Interviewer: The target is an RNA-binding S4 domain-containing protein from Bacteroidota.

Target sequence: MKTQFPLRKDQEYIHLIQLLKATNMVDNGALAQELVVEGEVKVNGEVEYQKRKKIRKGDKVEIWEEVIEVI

Starting minibinder: PRITEADREAAERAFMRVVAAYLENKRLSRRGGGLSRAGFERIARRSRRQRSELRRALAEGDAERLRRLIAEVFSQ

Modelled complex:
Amino acid sequence: MKTQFPLRKDQEYIHLIQLLKATNMVDNGALAQELVVEGEVKVNGEVEYQKRKKIRKGDKVEIWEEVIEVI
Amino acid sequence: PRITEADREAAERAFMRVVAAYLENKRLSRRGGGLSRAGFERIARRSRRQRSELRRALAEGDAERLRRLIAEVFSQ
């Protein structure tokens, strides 16, 4: 399933764990952090382990069957 | 029978329980603690089904199915 997540006009990036919460993949930061630490999340095709990775316009984030395109 | 606010709260707790249980079993499979790859894959499939069905029951307003799913999650 693909979701487009628009950054605000004044927003250069969003941290990975905040993106996971904002897109309702989880409802709390502890689970978001654990998902990233356990290697469940890919950024631009590569497994990402940095929970505070800056995600910018054009980045693609994948978790389970979900694809988030940041626009 | 309609989905109540208590049902929605319980469904959210059930959803997060499914995610947490999946992650715990993934850690166990990595430790070599007796959980085979096939065993973990069965758990992963169950978790995916439970997440999907909880969201679908909420979206469709199917209170009976939602409550059955909640009970399943907390009984496993």
């Amino acid at each position: 399933m693909k979701t487009q997540f628009p950054l605000r006009k004044d927003q250069e990036y969003i941290h990975l764990i905040q993106l996971l919460k904002a897109t309702n993949m989880v409802d709390n930061g502890a689970l978001a952090q654990e998902l990233v630490v356990e290697g469940e999340v890919k950024v631009n095709g590569e497994v990402e382990y940095q929970k505070r990775k800056k995600i910018r316009k054009g980045d693609k984030v994948e978790i389970w069957e979900e694809v988030i395109e940041v626009i | 029978p309609r989905i109540t606010e208590a049902d929605r709260e319980a469904a959210e707790r059930a959803f997060m329980r499914v995610v947490a249980a999946y992650l715990e079993n993934k850690r166990l499979s990595r430790r070599g603690g007796g959980l085979s790859r096939a065993g973990f894959e069965r758990i992963a499939r169950r978790s995916r089904r439970q997440r999907s069905e909880l969201r679908r029951a909420l979206a469709e307003g199917d209170a009976e199915r939602l409550r059955r799913l909640i009970a399943e999650v907390f009984s496993q």

All structures and outcomes here are computed predictions, not experimental measurements.

What happens in the first step, R to Y at position 55 of the binder?

Designer: Predicted affinity decreases. R55, in the binder's second helix, hydrogen bonds to the backbone of the target's N24. With tyrosine, the model cannot place the binder reliably. A rigid ring may be unable to reach where arginine's long, flexible arm does.

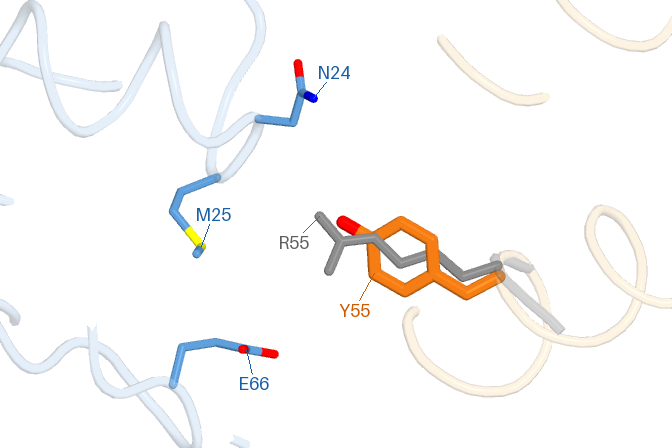
R to Y at position 55, overlaid on the earlier pose near N24, M25 and E66, with the old side chain gray, the new one orange and target residues blue. Throughout, dashed lines are the polar contacts of just the one model drawn; the description keeps to bonds found in a majority of the models.

Interviewer: How about R to K at position 51?

Designer: The predicted effect is negative. R51, also in the second helix, lies against the target's W64 and forms a salt bridge with its E65. Lysine keeps the charge but yields no dependable pose, perhaps because it lacks arginine's flat face to lay against tryptophan.

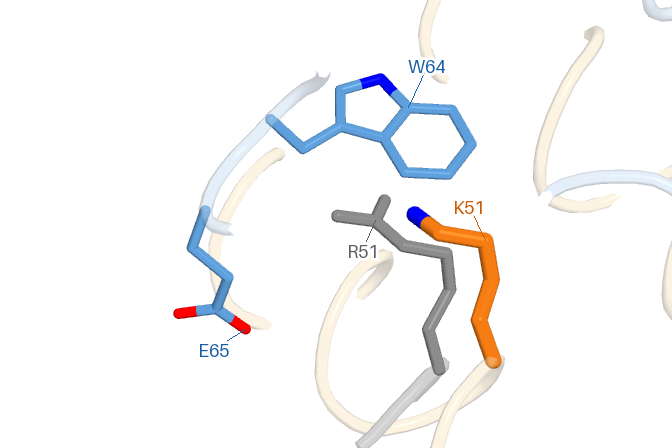
R to K at position 51, beside the target's W64 and E65.

Interviewer: And R to E at position 30?

Designer: Computed binding goes down. This loop arginine forms a salt bridge with the target's E38, and the mutant's placement is uncertain. Reversing the charge probably turns attraction into repulsion.

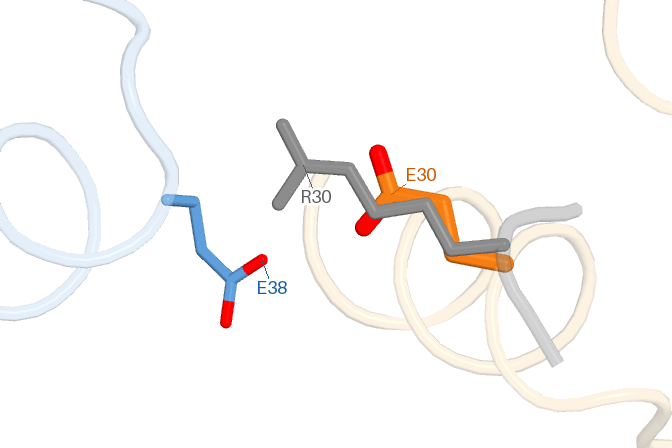
R to E at position 30, with the target's E38.

Interviewer: What does V to D at position 19 do?

Designer: It is predicted to be deleterious. V19, in the first helix, rests against the target's L31 and W64. No convincing complex emerges with aspartate, whose charge would presumably be costly to bury among those hydrophobic side chains.

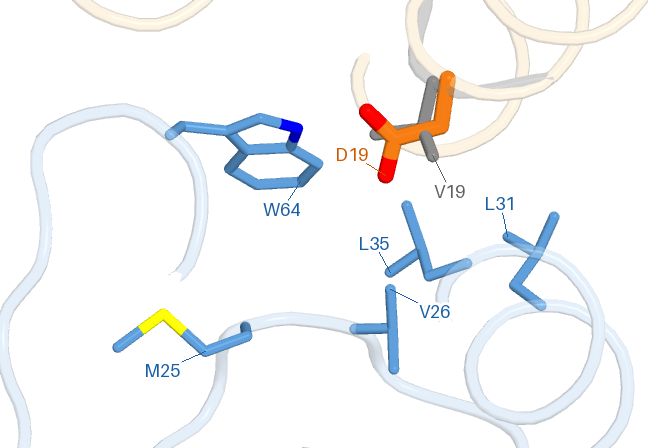
V to D at position 19, overlaid on the earlier pose near the target's L31, L35 and W64.

Interviewer: Next is L to K at position 23.

Designer: That binder is less likely to bind, by the model. L23 extends from the first helix to the target's E34, L35 and E38, and lysine leaves the pose unresolved. Despite the glutamates, this spot seems to need a nonpolar surface against L35 and their carbon stems. The starting design remains the running best.

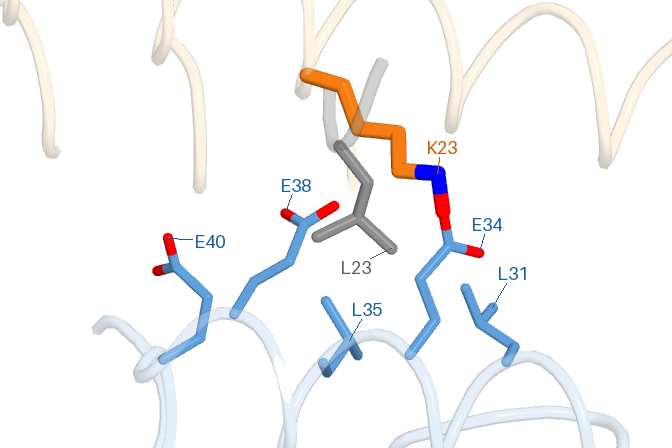
L to K at position 23, near the target's E34, L35 and E38.

Interviewer: What about E to Q at position 12?

Designer: Predicted affinity increases. E12, in the first helix, sits close to the target's D27, pitting one negative charge against another. Glutamine is similar in shape but neutral, and only grazes the target's N24 and D27, so the gain probably comes from relieving repulsion. Q12 goes into the running best.

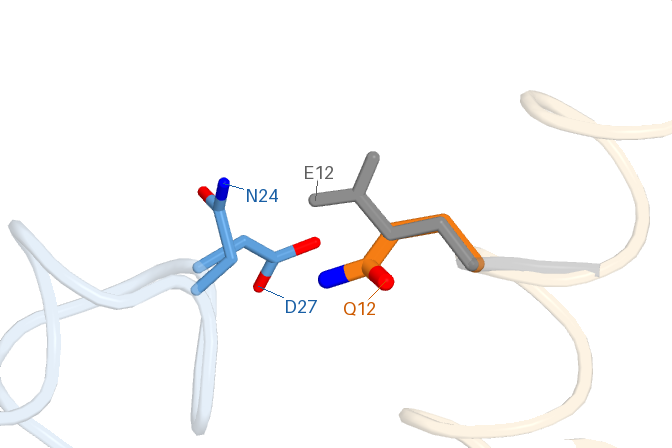
E to Q at position 12, with the old binder overlaid on the new pose, near the target's N24 and D27.

Interviewer: On that design, what follows from R to K at position 48?

Designer: The mutation is predicted to be neutral. R48, in the second helix, formed a salt bridge with the target's E65 at the start but only brushes it now. Lysine makes no lasting contact, and the binder adopts a different pose. There was apparently little to lose, and R48 stays.

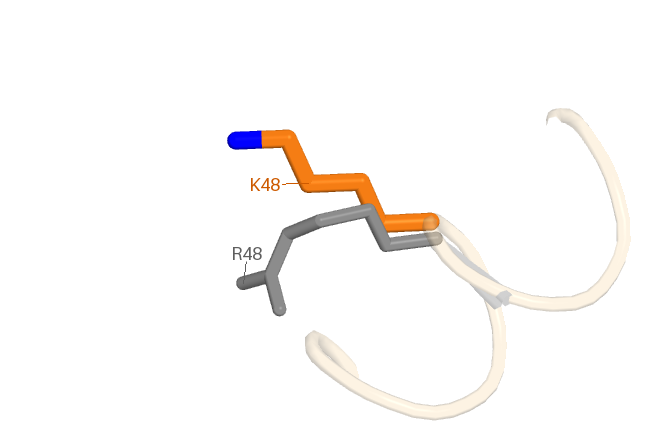
R to K at position 48, with the old binder overlaid on the new pose and no target residue near enough to show.

Interviewer: And K to E at position 26?

Designer: The predicted effect is negative. From the first helix, K26 hydrogen bonds to the backbone of the target's E38 and forms a salt bridge with its E40. The model finds no trustworthy arrangement with glutamate, which cannot donate that hydrogen bond and would probably repel E40.

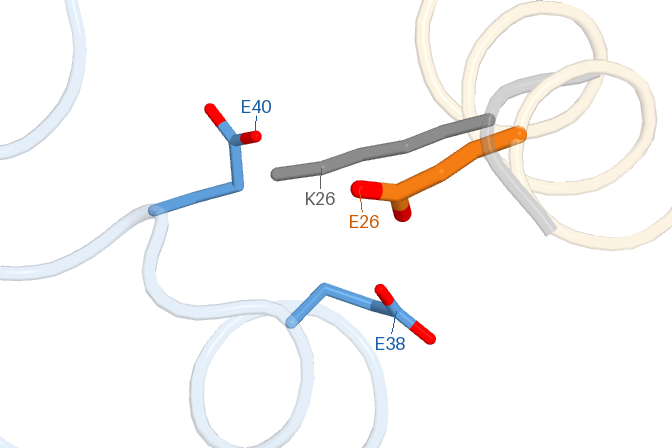
K to E at position 26, overlaid on the earlier pose beside the target's E38 and E40.

Interviewer: How does V to W at position 19 fare?

Designer: Computed binding stays about level. Valine nestles against the target's L31, L35 and W64, whereas tryptophan meets E34, L35, E38 and E40, and the pose shifts. The binder's Q12 now reaches W64 and E66, and its M16 trades V26 and D27 for I63, while its Y22 loses a hydrogen bond to E40. Gains and losses seem to cancel, and the running best keeps valine.

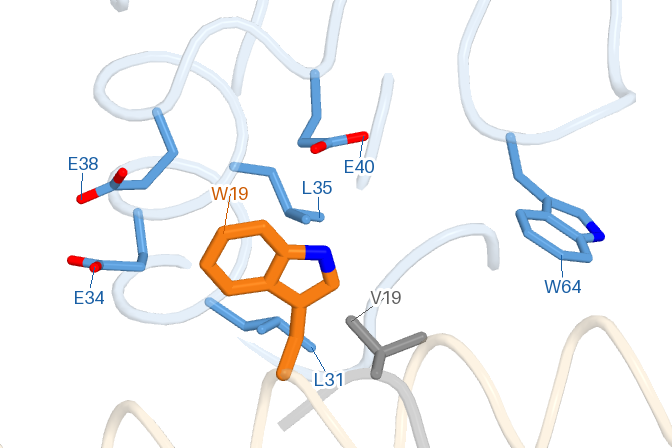
V to W at position 19, among the target's L31, E34, L35, E38, E40 and W64.

Interviewer: What about R to Y at position 55, now with Q12 in place?

Designer: Predicted affinity decreases again. In this design R55 forms a salt bridge with the target's E66. Uncharged tyrosine cannot supply that pairing, which may be why the complex cannot be modelled with confidence.

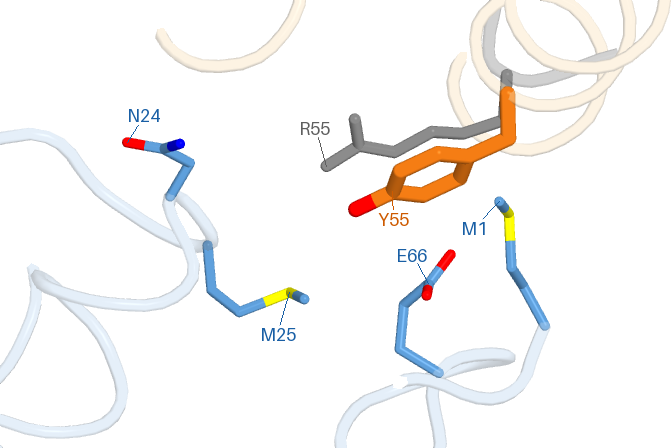
R to Y at position 55, near the target's M1, N24, M25 and E66.

Interviewer: And R to Y at position 48?

Designer: It is predicted to be deleterious, and no reliable pose results. R48 only skims the target's E65, so that contact hardly explains it. Since lysine is tolerated, positive charge or flexibility may matter here.

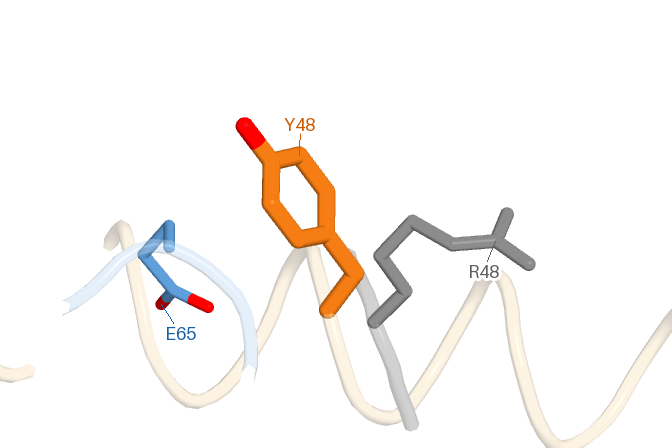
R to Y at position 48, beside the target's E65.

Interviewer: What comes of R to H at position 55?

Designer: Computed binding goes down. Arginine's salt bridge with the target's E66 gives way to a glancing contact. Histidine is shorter and mostly uncharged, so, together with tyrosine, it suggests that this position needs reach and positive charge.

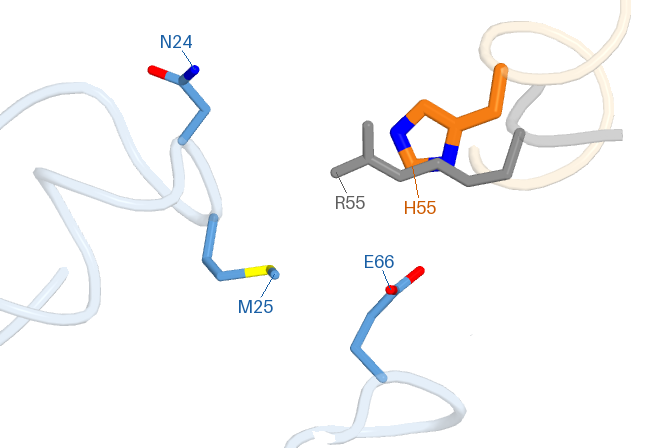
R to H at position 55, near the target's N24, M25 and E66.

Interviewer: And R to H at position 51?

Designer: The predicted effect is positive, and H51 joins the running best. The salt bridge with the target's E65 goes, but histidine keeps contact with W64, settles against M25 and hydrogen bonds to its backbone. The pose shifts: the binder's Y22 and R48 gain W64 and its Q12 gains D27, while its F15 leaves W64 and its M16 leaves V26. Given the lysine result, a flat side chain seems more useful here than charge.

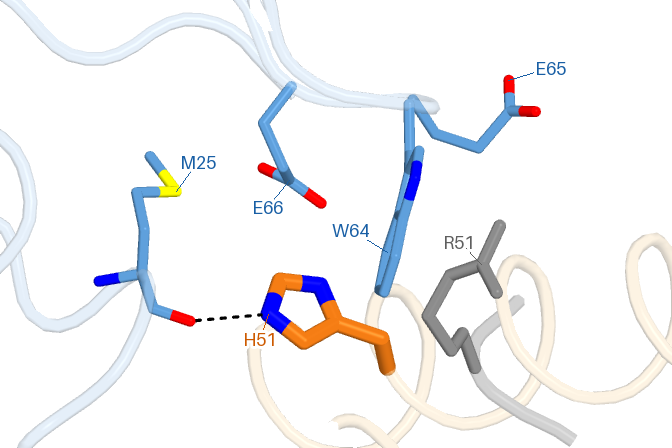
R to H at position 51, with the target's M25, W64, E65 and E66.

Interviewer: What does M to N at position 16 do to that design?

Designer: It makes the binder more likely to bind, by the model. M16, in the first helix, has only faint contact with the target's D27, N28 and L31. Asparagine fits against D27 and L31 and hydrogen bonds to the backbone of D27 and N28, so a short amide appears to suit this exposed backbone.

Elsewhere, the binder's F15 meets N24, its A20 picks up L31 as V19 lets go, and its S52 hydrogen bonds to E66. N16 is carried forward.

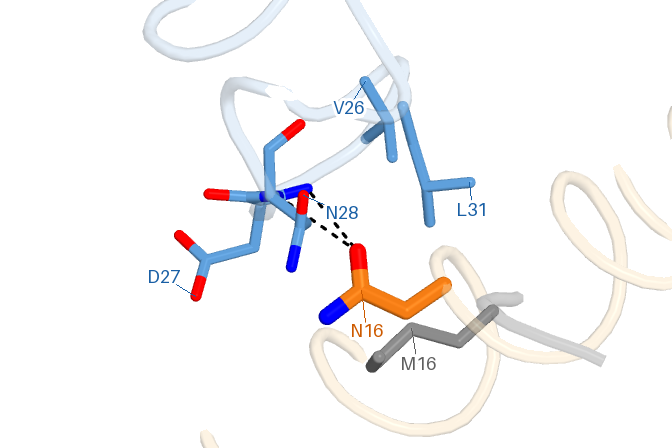
M to N at position 16, near the target's V26, D27, N28 and L31.

Interviewer: Next is S to D at position 36.

Designer: Predicted affinity decreases, so serine stays. Neither residue at this loop position has a persistent contact with the target, and the contacts leave the result unexplained.

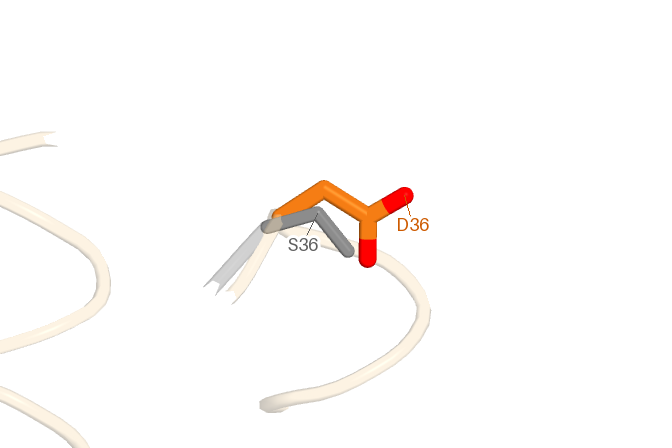
S to D at position 36, with no target residue close enough to draw.

Interviewer: How about H to F at position 51?

Designer: This is predicted to be beneficial, and F51 enters the running best. Phenylalanine gives up histidine's hydrogen bond to the target's M25 backbone, but still lies against M25 and W64 and also reaches E66. A larger nonpolar ring probably covers this patch better.

The binder's Q12 now hydrogen bonds to N24, and its N16 gains a hydrogen bond to the D27 side chain while losing that to the N28 backbone. Its F15 and A20 lose touch with N24 and L31, respectively.

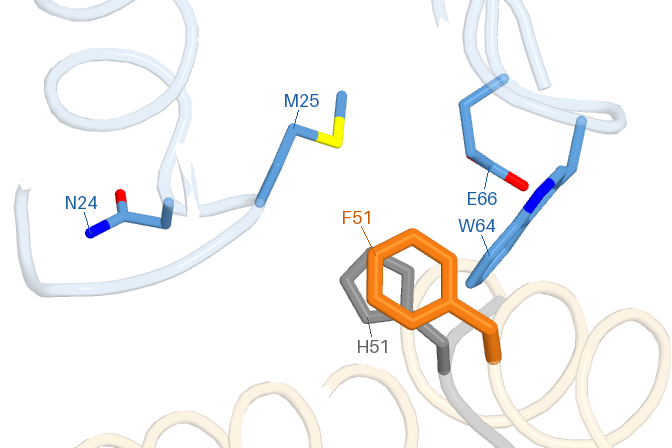
H to F at position 51, with the target's N24, M25, W64 and E66.

Interviewer: With F51 in place, what about R to K at position 48?

Designer: The predicted effect is negligible. Arginine and lysine both rest against the target's W64, presumably through their long carbon chains. The binder's Q12 loses its hydrogen bond to N24 at no evident cost. The running best retains R48.

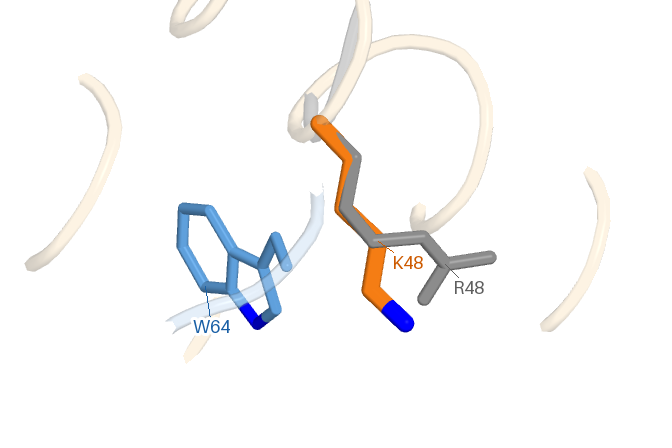
R to K at position 48, beside the target's W64.

Interviewer: And V to S at position 19?

Designer: Computed binding goes down sharply. Valine sits against the target's V26, L35 and W64, while serine touches only L31. The binder's Q12 and R55 lose their hydrogen bonds to N24. New contacts, from its S52 to E66 and its R55 to M1 and T3, do not compensate. With aspartate also unfavorable and tryptophan tolerated, the likely requirement is a hydrophobic side chain.

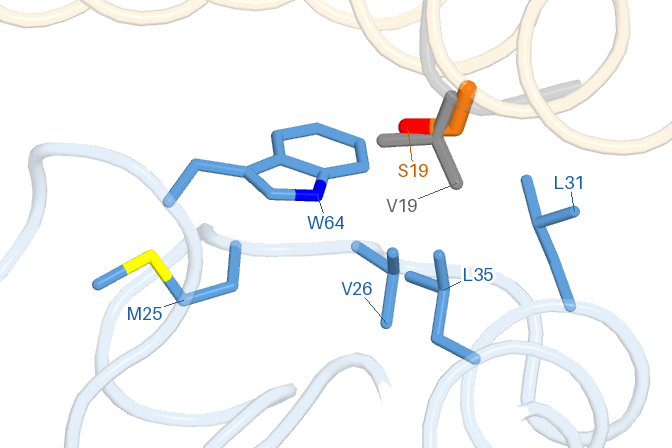
V to S at position 19, among the target's V26, L31, L35 and W64.

Interviewer: What happens with I to V at position 3?

Designer: Predicted affinity is essentially unchanged. Neither side chain engages the target steadily from this loop, so the trim probably goes unfelt at the interface. I3 stays.

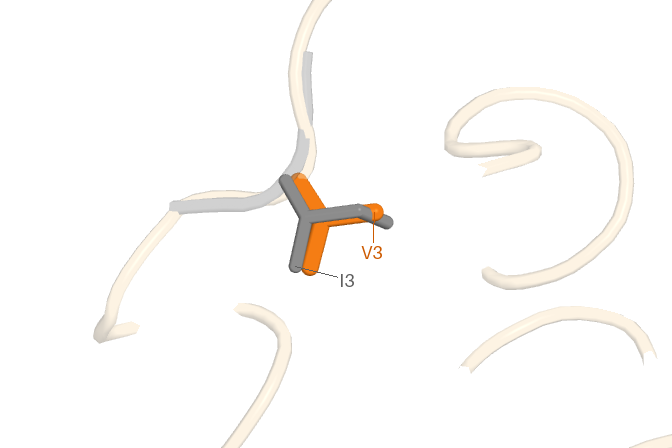
I to V at position 3, with no target residue within drawing range.

Interviewer: Which design is best overall?

Designer: The one carrying E to Q at position 12, M to N at position 16 and R to F at position 51, reached through histidine. Its predicted binding is far better than the starting design's, and its interface is modelled with confidence.

Final sequence: PRITEADREAAQRAFNRVVAAYLENKRLSRRGGGLSRAGFERIARRSRRQFSELRRALAEGDAERLRRLIAEVFSQ

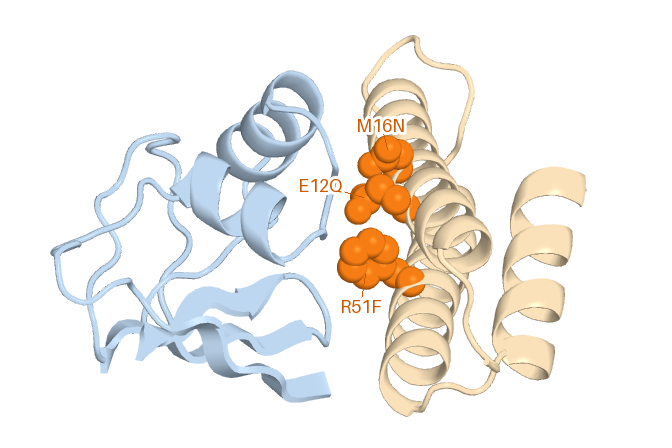
The whole final complex, with the target pale blue, the binder pale orange and side chains that differ from the start as orange spheres.

Interviewer: So what does this target want from a binder?

Designer: The predictions favor a hydrophobic center: the binder's V19 against the target's V26, L35 and W64, L23 against L35 and its neighboring glutamates, and an aromatic ring at position 51 over M25 and W64. Neutral amides at positions 12 and 16 suit the target's N24 and D27.

Around that center, they favor long, positive side chains: the binder's K26 pairs with E40, R30 with E38, and R55 with E66 while also hydrogen bonding to the backbone of T23 and N24. Position 48 accepts arginine or lysine beside W64. The binder's Y22 and R27 also engage E40 and E34, respectively, though neither is tested by mutation.

The predictions argue against acidic residues at positions 12, 26 and 30, which face the target's own acids, and against aspartate at 36. They also disfavor small polar or charged residues at 19, lysine at 23 or 51, tyrosine at 48, and tyrosine or histidine in place of R55.